# Side-chain swaps in a minibinder against a bacterial histidine kinase

Target, a bacterial histidine kinase (possibly a single domain of it): MRRALSVLMMTVGYRSIAFPRPEEFLEKYDPGQPGCLVLDVRMPEMSGLEVQQHLNRMGAMIPIILVTGHGDIPMAVQAMKDGAFDFLQKPFRDQDLLDRINGALKLDAKNRASVEKHAELKQRAESLTPREREVMSRVVDGQANKVIAIDLGLSERTVEIHRANVMDKMGARSIAHLVRMHLTLHGE

Starting minibinder, 65 residues: MSEEFGPFRPKDPNGKYWVYIISDDPELENAEYVAYDPEEDKIYVYFRDPETGEITRKPLSELLQ

Computed backbone of the complex, before any changes:
């Protein structure tokens, strides 16, 4: 009946996995898994800069905390320019690393929420029929139903039906809300 | 839900959030957990003995020296 209960009682923390080389991390990393990366800048096979660049090419946004030796500050500065979250010079206190880990996880959560919001709106827009897309673009431009009907060769009743379907499929509560969704989708 | 995190807020008993470590230190090879111990005010890496299943730990800052 002996169990590792002491681990459960002592720890409020994060699961971890360590890799001896960057290549093993990159092979096994699942971008869907929330987290952060603590990286020793001076690795024999691949520099921390190369890891950051590879993650960028994958579209991965995992925050990277670089742990640097005394003479590695120029390399850490370059990595920060390439998008690393932060760096920490050896030797360091545990509280300093903890603060950076928590900040990185907060950033990761924020980034994932933004990506999920954009993906959800994109999926809703893809559910529109070609006619509904044409109606939506004109509604966002502020055209009245009568104008839309003439432009598309439809009755006003048919335009009203398409407009209602657009609002429902997009989950828009108002025209102003629909405009904001449109701007989010197009990066504006 | 806003997934906001303070220094101690991401208490993750279900393993939702991972700390990945890249280091050539062989002592990190079998790391399973990184956790903050508030009584000691330290971050520990926890290891499982593959033969006995026993859990040991070492401060992360000492392993990244």
């Amino acid at each position: 009946m002996r169990r590792a209960l002491s681990v459960l009682m002592m720890t409020v923390g994060y699961r971890s996995i360590a890799f001896p080389r960057p290549e093993e991390f990159l092979e096994k990393y699942d971008p869907g898994q929330p987290g952060c990366l603590v990286l020793d800048v001076r690795m024999p096979e691949m520099s921390g800069l190369e890891v950051q660049q590879h993650l960028n090419r994958m579209g991965a946004m995992i925050p990277i905390i670089l742990v640097t030796g005394h003479g590695d500050i120029p390399m850490a500065v370059q990595a920060m320019k390439d998008g690393a979250f932060d760096f920490l010079q050896k030797p360091f206190r545990d509280q300093d690393l903890l603060d950076r880990i928590n900040g990185a996880l907060k950033l990761d959560a924020k980034n994932r929420a933004s990506v999920e919001k954009h993906a959800e709106l994109k999926q809703r827009a893809e559910s529109l029929t070609p006619r509904e897309r044409e109606v939506m673009s004109r509604v966002v431009d502020g055209q009245a139903n009568k104008v839309i009907a003439i432009d598309l060769g439809l009755s006003e009743r048919t335009v009203e039906i398409h407009r209602a379907n657009v609002m429902d499929k997009m989950g828009a509560r108002s025209i102003a809300h629909l405009v904001r969704m449109h701007l989010t989708l197009h990066g504006e | 839900m806003s997934e906001e995190f303070g220094p101690f807020r991401p208490k993750d008993p279900n393993g939702k959030y991972w700390v990945y470590i890249i280091s050539d230190d062989p002592e990190l090879e079998n790391a399973e957990y990184v956790a903050y111990d508030p009584e000691e005010d330290k971050i520990y890496v926890y290891f499982r003995d593959p033969e006995t299943g026993e859990i040991t730990r070492k401060p992360l800052s000492e392993l990244l020296q």

All structures and binding outcomes here are computed predictions, not experimental measurements.

## W18D and I55T

The W18D and I55T pair impairs predicted binding relative to the starting design, which remains the parent, the best design so far. Binder W18, in strand 1, rests against target R15, S16, I17 and Q33 and makes backbone hydrogen bonds with P34 and C36. Binder I55, in strand 4, has no lasting target contact. The variant cannot be placed reliably on the target. A short aspartate may cover too little of the surface that tryptophan occupies, but neither swap is tested alone.

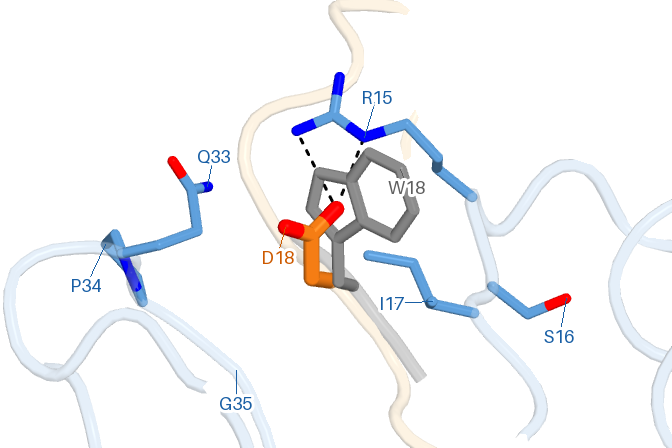
W18D beside target R15, S16, I17, Q33, P34 and G35, with the old side chain gray, the new one orange and target residues blue. Only one of the repeated predictions is pictured each time, with dashes for its possible hydrogen bonds; the text goes by what most predictions agree on, which may be fewer bonds.

## L60W

With L60W in place, predicted binding is about the same as for the parent, so the swap is dropped. The binder's loop leucine touches target L97, and tryptophan also reaches V38 and I101. Elsewhere, binder Y33 gains contact with target R15 while binder K42 leaves target D94. This hydrophobic patch seems to accept a larger ring without rewarding it.

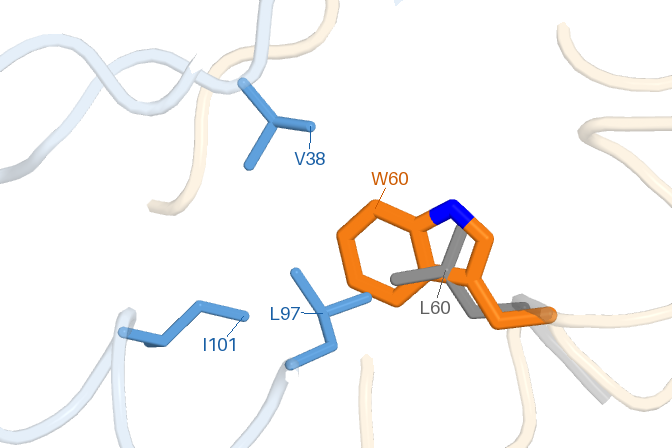
L60W with target V38, L97 and I101.

## G6E

The G6E variant shows reduced predicted binding and is set aside. Binder G6 lies in a loop with no persistent target contact, and the variant has no dependable pose, so contacts do not explain the loss. The loop may need a backbone shape that glycine adopts more easily than other residues.

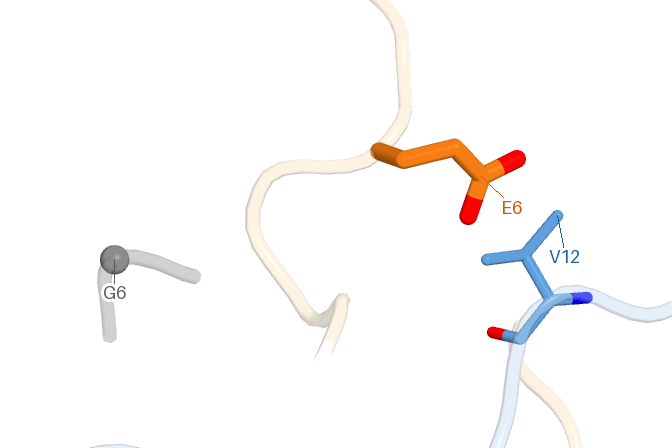
G6E near target V12, with the variant laid onto the parent's pose.

## F5E, G6L, S23M and Y36I

My guess from the prediction is that F5E, G6L, S23M and Y36I together weaken binding, so the parent stays. Binder F5 and G6 are loop residues without stable target contacts. Binder S23, in strand 1, makes a backbone hydrogen bond with target F19, and binder Y36, in strand 2, leans on target L98. No convincing pose emerges. Replacing G6 again is a suspect, though any of the swaps could contribute.

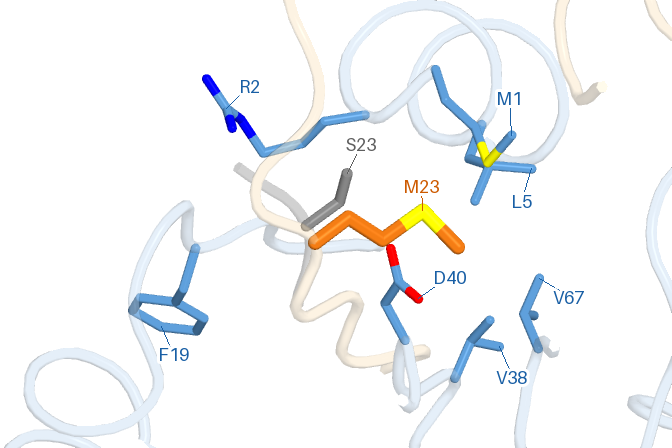
S23M with target M1, R2, L5, F19, V38, D40 and V67.

## Y17E and V34I

Against the parent, Y17E with V34I likely wins on predicted binding, and both swaps carry forward. At binder loop position 17, glutamate keeps the contact with target P34 and reaches L105, but gives up tyrosine's contact with Y14 and its backbone bond to R15. In strand 2, binder I34 keeps the backbone bond to target Y14 and shifts its packing from S16 to Y14.

Binder Y33 also settles against target G13 and Y14, and binder Y36 gains a hydrogen bond to target Q95, while binder F8 leaves target L98. Strand 2 may now fit better around target Y14, but the swaps share the credit.

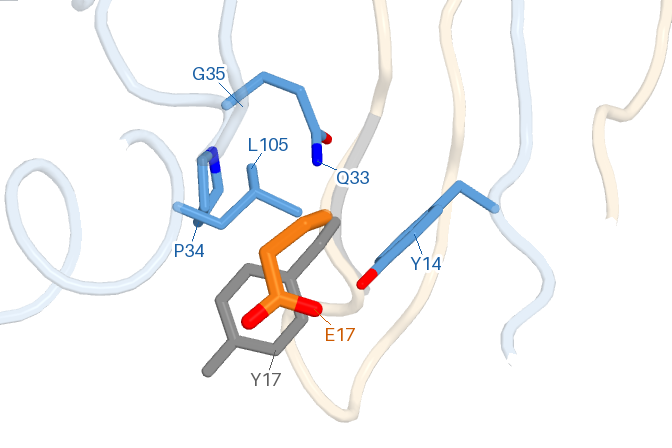
Y17E with target Y14, Q33, P34, G35 and L105.

## P10G, Y20N, S23D and L64M

The combination of P10G, Y20N, S23D and L64M doesn't move predicted binding and is not kept. In strand 1, binder N20 loses tyrosine's contacts with target I17, Y29 and I62. It retains F25, L37 and the backbone bonds to C36 and V38, and adds a hydrogen bond to the C36 backbone. Binder D23 sits against target D40, bringing like charges together.

In the binder's loops, M64 gains packing against target D40 and V67, while position 10 only grazes the target before and after. Gains and losses may cancel, so the tie does not show that each swap is harmless.

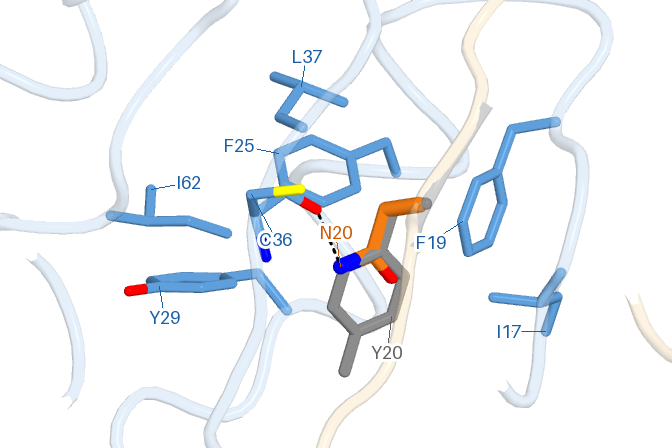
Y20N with target I17, F19, F25, Y29, C36, L37 and I62.

## W18R

With W18R in place, predicted binding is stronger than for the parent, and this design takes over. Binder R18 keeps the backbone bonds to target P34 and C36 and the packing against R15, I17 and Q33, losing the contact with S16. It also puts a positive charge near target R15, so the contacts offer no clear reason for the gain. Arginine's long chain may supply the packing that aspartate could not, while its tip stays solvated.

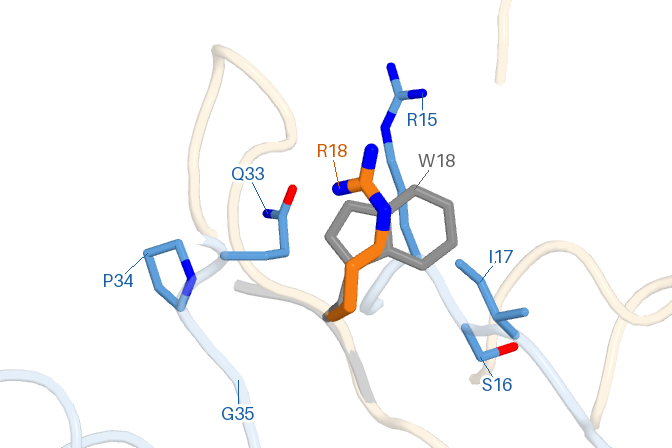
W18R with target R15, S16, I17, Q33, P34 and G35.

## R18Y, D24Y, Y33E and I34Y

The variant carrying R18Y, D24Y, Y33E and I34Y shows greatly reduced predicted binding and is discarded. In the parent, binder R18 and Y33 both touch target R15, binder Y33 and I34 lie against target Y14, and binder loop residue D24 sits by target D40 and M43. The variant has no reliable pose. Removing one ring and adding another beside target Y14 could upset the strand pairing, but the cause is not isolated.

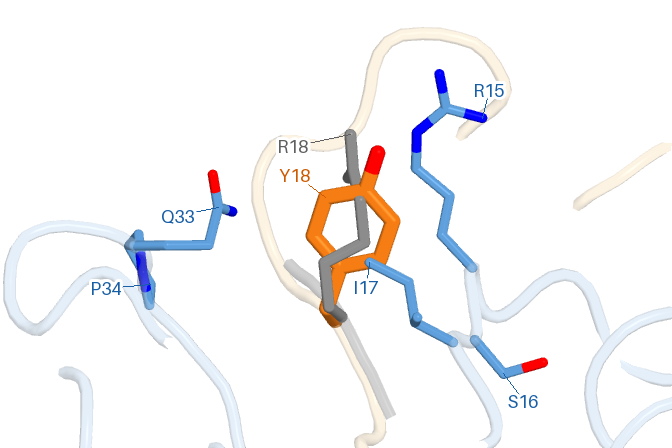
R18Y with target R15, S16, I17, Q33 and P34.

## I22V

My guess from the modelling is that I22V weakens binding, so the parent keeps isoleucine. This strand 1 residue of the binder contacts target R21, P22, F25, L37 and L39. Valine loses R21, adds F19 and M43, and preserves the backbone bonds to V38 and D40. Binder R9 loses its backbone bond to target G13, though binder Y36 gains one to target V12. The smaller side chain may fill the pocket less snugly in this parent, but the contacts do not clearly explain the loss.

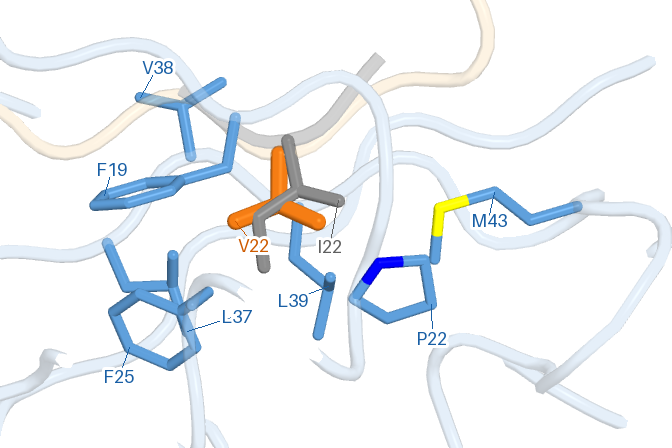
I22V with target F19, P22, F25, L37, V38, L39 and M43.

## I34V and Y36W

Against the parent, I34V with Y36W likely loses heavily on predicted binding, and neither is kept. Binder V34 retains the backbone bond to target Y14, but its side chain returns to S16. Binder W36 still touches target L98 but, lacking tyrosine's hydroxyl, loses the hydrogen bond to Q95. Binder I43 also stops packing against target D94, and binder Q65 loses its bond to target K90. The pair undoes strand 2 contacts gained earlier, which plausibly accounts for the drop.

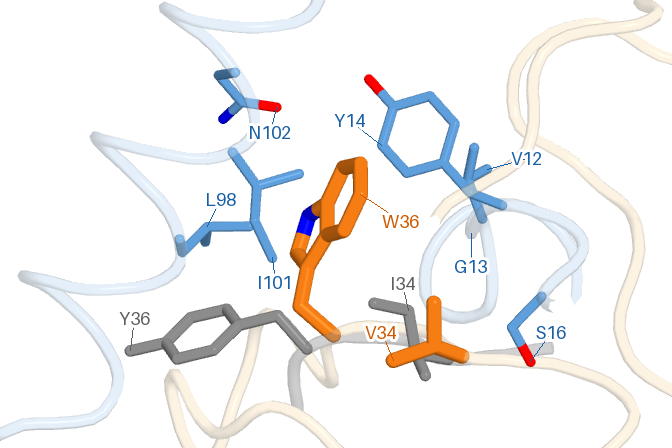
I34V and Y36W with target V12, G13, Y14, S16, L98, I101 and N102.

## P10E

P10E is worth a look because it improves predicted binding, and it joins the parent. The binder's loop proline only brushes target V12 and G13, whereas glutamate forms a salt bridge with R15. Binder R9 gains a backbone bond to target T11, while binder S61 leaves target F92. The charge pairing is a likely source of the gain, and it may also ease the repulsion between target R15 and binder R18.

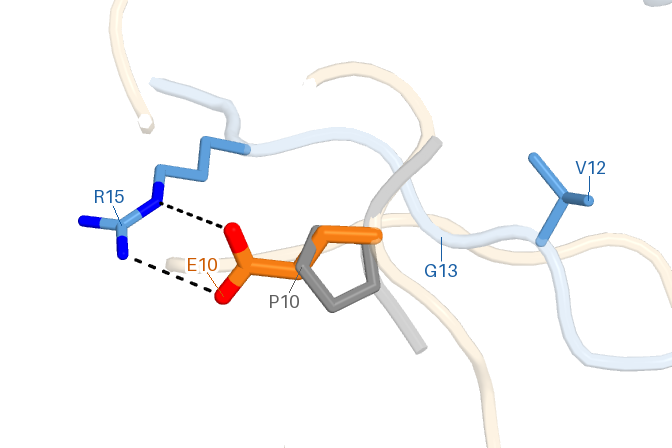
P10E with target V12, G13 and R15.

## I22V, N30G, E54K and I55L

With I22V, N30G, E54K and I55L in place, predicted binding is stronger than for the parent, and all four carry forward. Binder V22 loses target R21 but keeps P22, F25, L37, L39 and its backbone bonds. Binder position 30, in a loop, and positions 54 and 55, in strand 4, make no sustained target contact before or after.

The contacts do not explain this gain. Since I22V alone fared worse in an earlier parent, the other swaps may compensate through the binder's own fold, or the effect of valine may depend on its background.

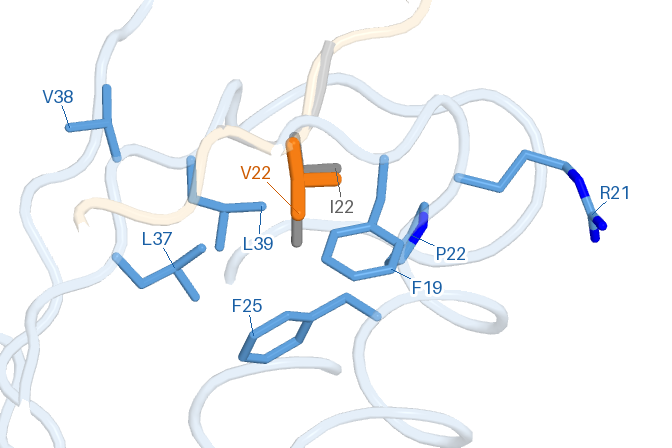
I22V with target F19, R21, P22, F25, L37, V38 and L39.

## F8Y and I34L

The F8Y and I34L variant shows reduced predicted binding, leaving the parent unchanged. In the binder's loop, Y8 keeps phenylalanine's contact with target T11 but loses G13. Binder L34 preserves the backbone bonds to target Y14 and S16, yet neither it nor binder Y33 now packs against Y14. Isoleucine's branched shape suits strands and may fit here better than leucine, although F8Y could also be responsible.

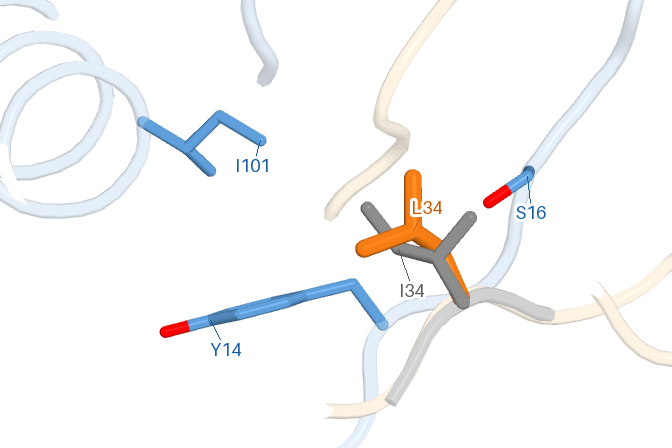
I34L with target Y14, S16 and I101.

## E10K

My guess from the prediction is that E10K greatly weakens binding, so glutamate stays. The salt bridge to target R15 disappears, and binder K10 finds no lasting partner. The surrounding loop loosens too: binder R9 loses its backbone bonds to target T11 and G13, and binder K11 loses its bond to G13. New packing elsewhere, including binder F5 against target R15, does not compensate. Together with P10E, this suggests that a negative charge here helps anchor the loop.

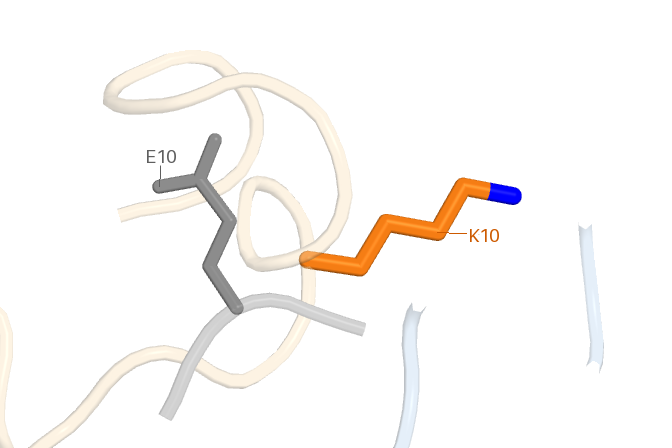
E10K with the parent binder laid onto the new pose, and no target residue close enough to draw.

## R9L, Y20N, E32K and L64N

Against the parent, the set of R9L, Y20N, E32K and L64N likely loses by a wide margin on predicted binding and is dropped. In the parent, binder R9 bonds through its backbone to target T11 and G13, as binder E32 does to target S16. Binder Y20 nests among target I17, F19, F25, Y29, L37 and I62, while binder L64 only skims the surface. The variant yields no trustworthy pose. Y20N also appeared in an earlier tie, so it cannot simply take the blame.

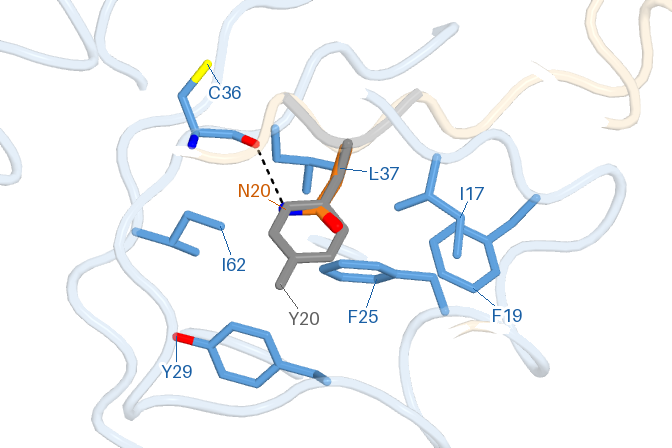
Y20N with target I17, F19, F25, Y29, C36, L37 and I62.

## The best design and what the target wants

The best design carries P10E, Y17E, W18R, I22V, N30G, V34I, E54K and I55L. Its predicted binding is far better than that of the start, and its interface is modelled with confidence.

Its sequence: MSEEFGPFREKDPNGKERVYIVSDDPELEGAEYIAYDPEEDKIYVYFRDPETGKLTRKPLSELLQ

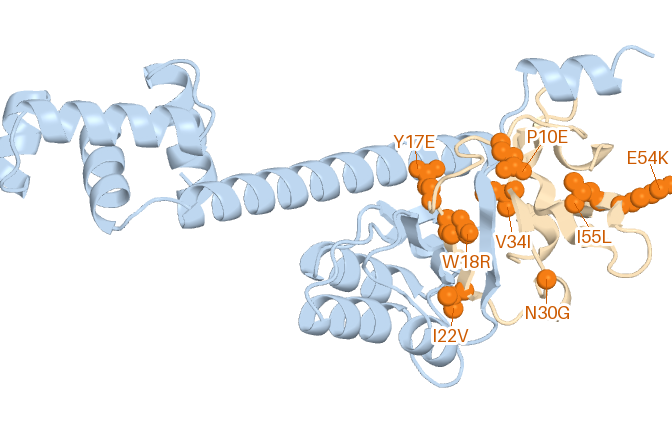
The whole final complex, with the target pale blue, the binder pale orange and side chains that differ from the start as orange spheres.

The predictions favor a binder that pairs backbone to backbone with the target's strands. Binder residues 18 to 23 run between target R15 to F19 on one side and P34 to D40 on the other. Hydrophobic side chains at binder 19 to 22 fill this site, with Y20 and V22 against target F25 and L37. Valine at 22 is favored only in the company of other swaps. At binder 18, a long arginine does better than tryptophan.

In strand 2, the predictions favor binder Y33 and I34 against target Y14, and binder Y36 reaching target Q95 and L98, though this evidence comes from combined swaps. Binder I43 adds hydrophobic packing against target L97 and L98. The clearest charge preference is for glutamate at binder 10, which meets target R15 while the surrounding loop bonds to target T11 and G13.

The predictions argue against lysine at binder 10, against replacing binder G6, and against combinations that disturb the packing on target Y14. Extra bulk at binder 60 brings no predicted benefit.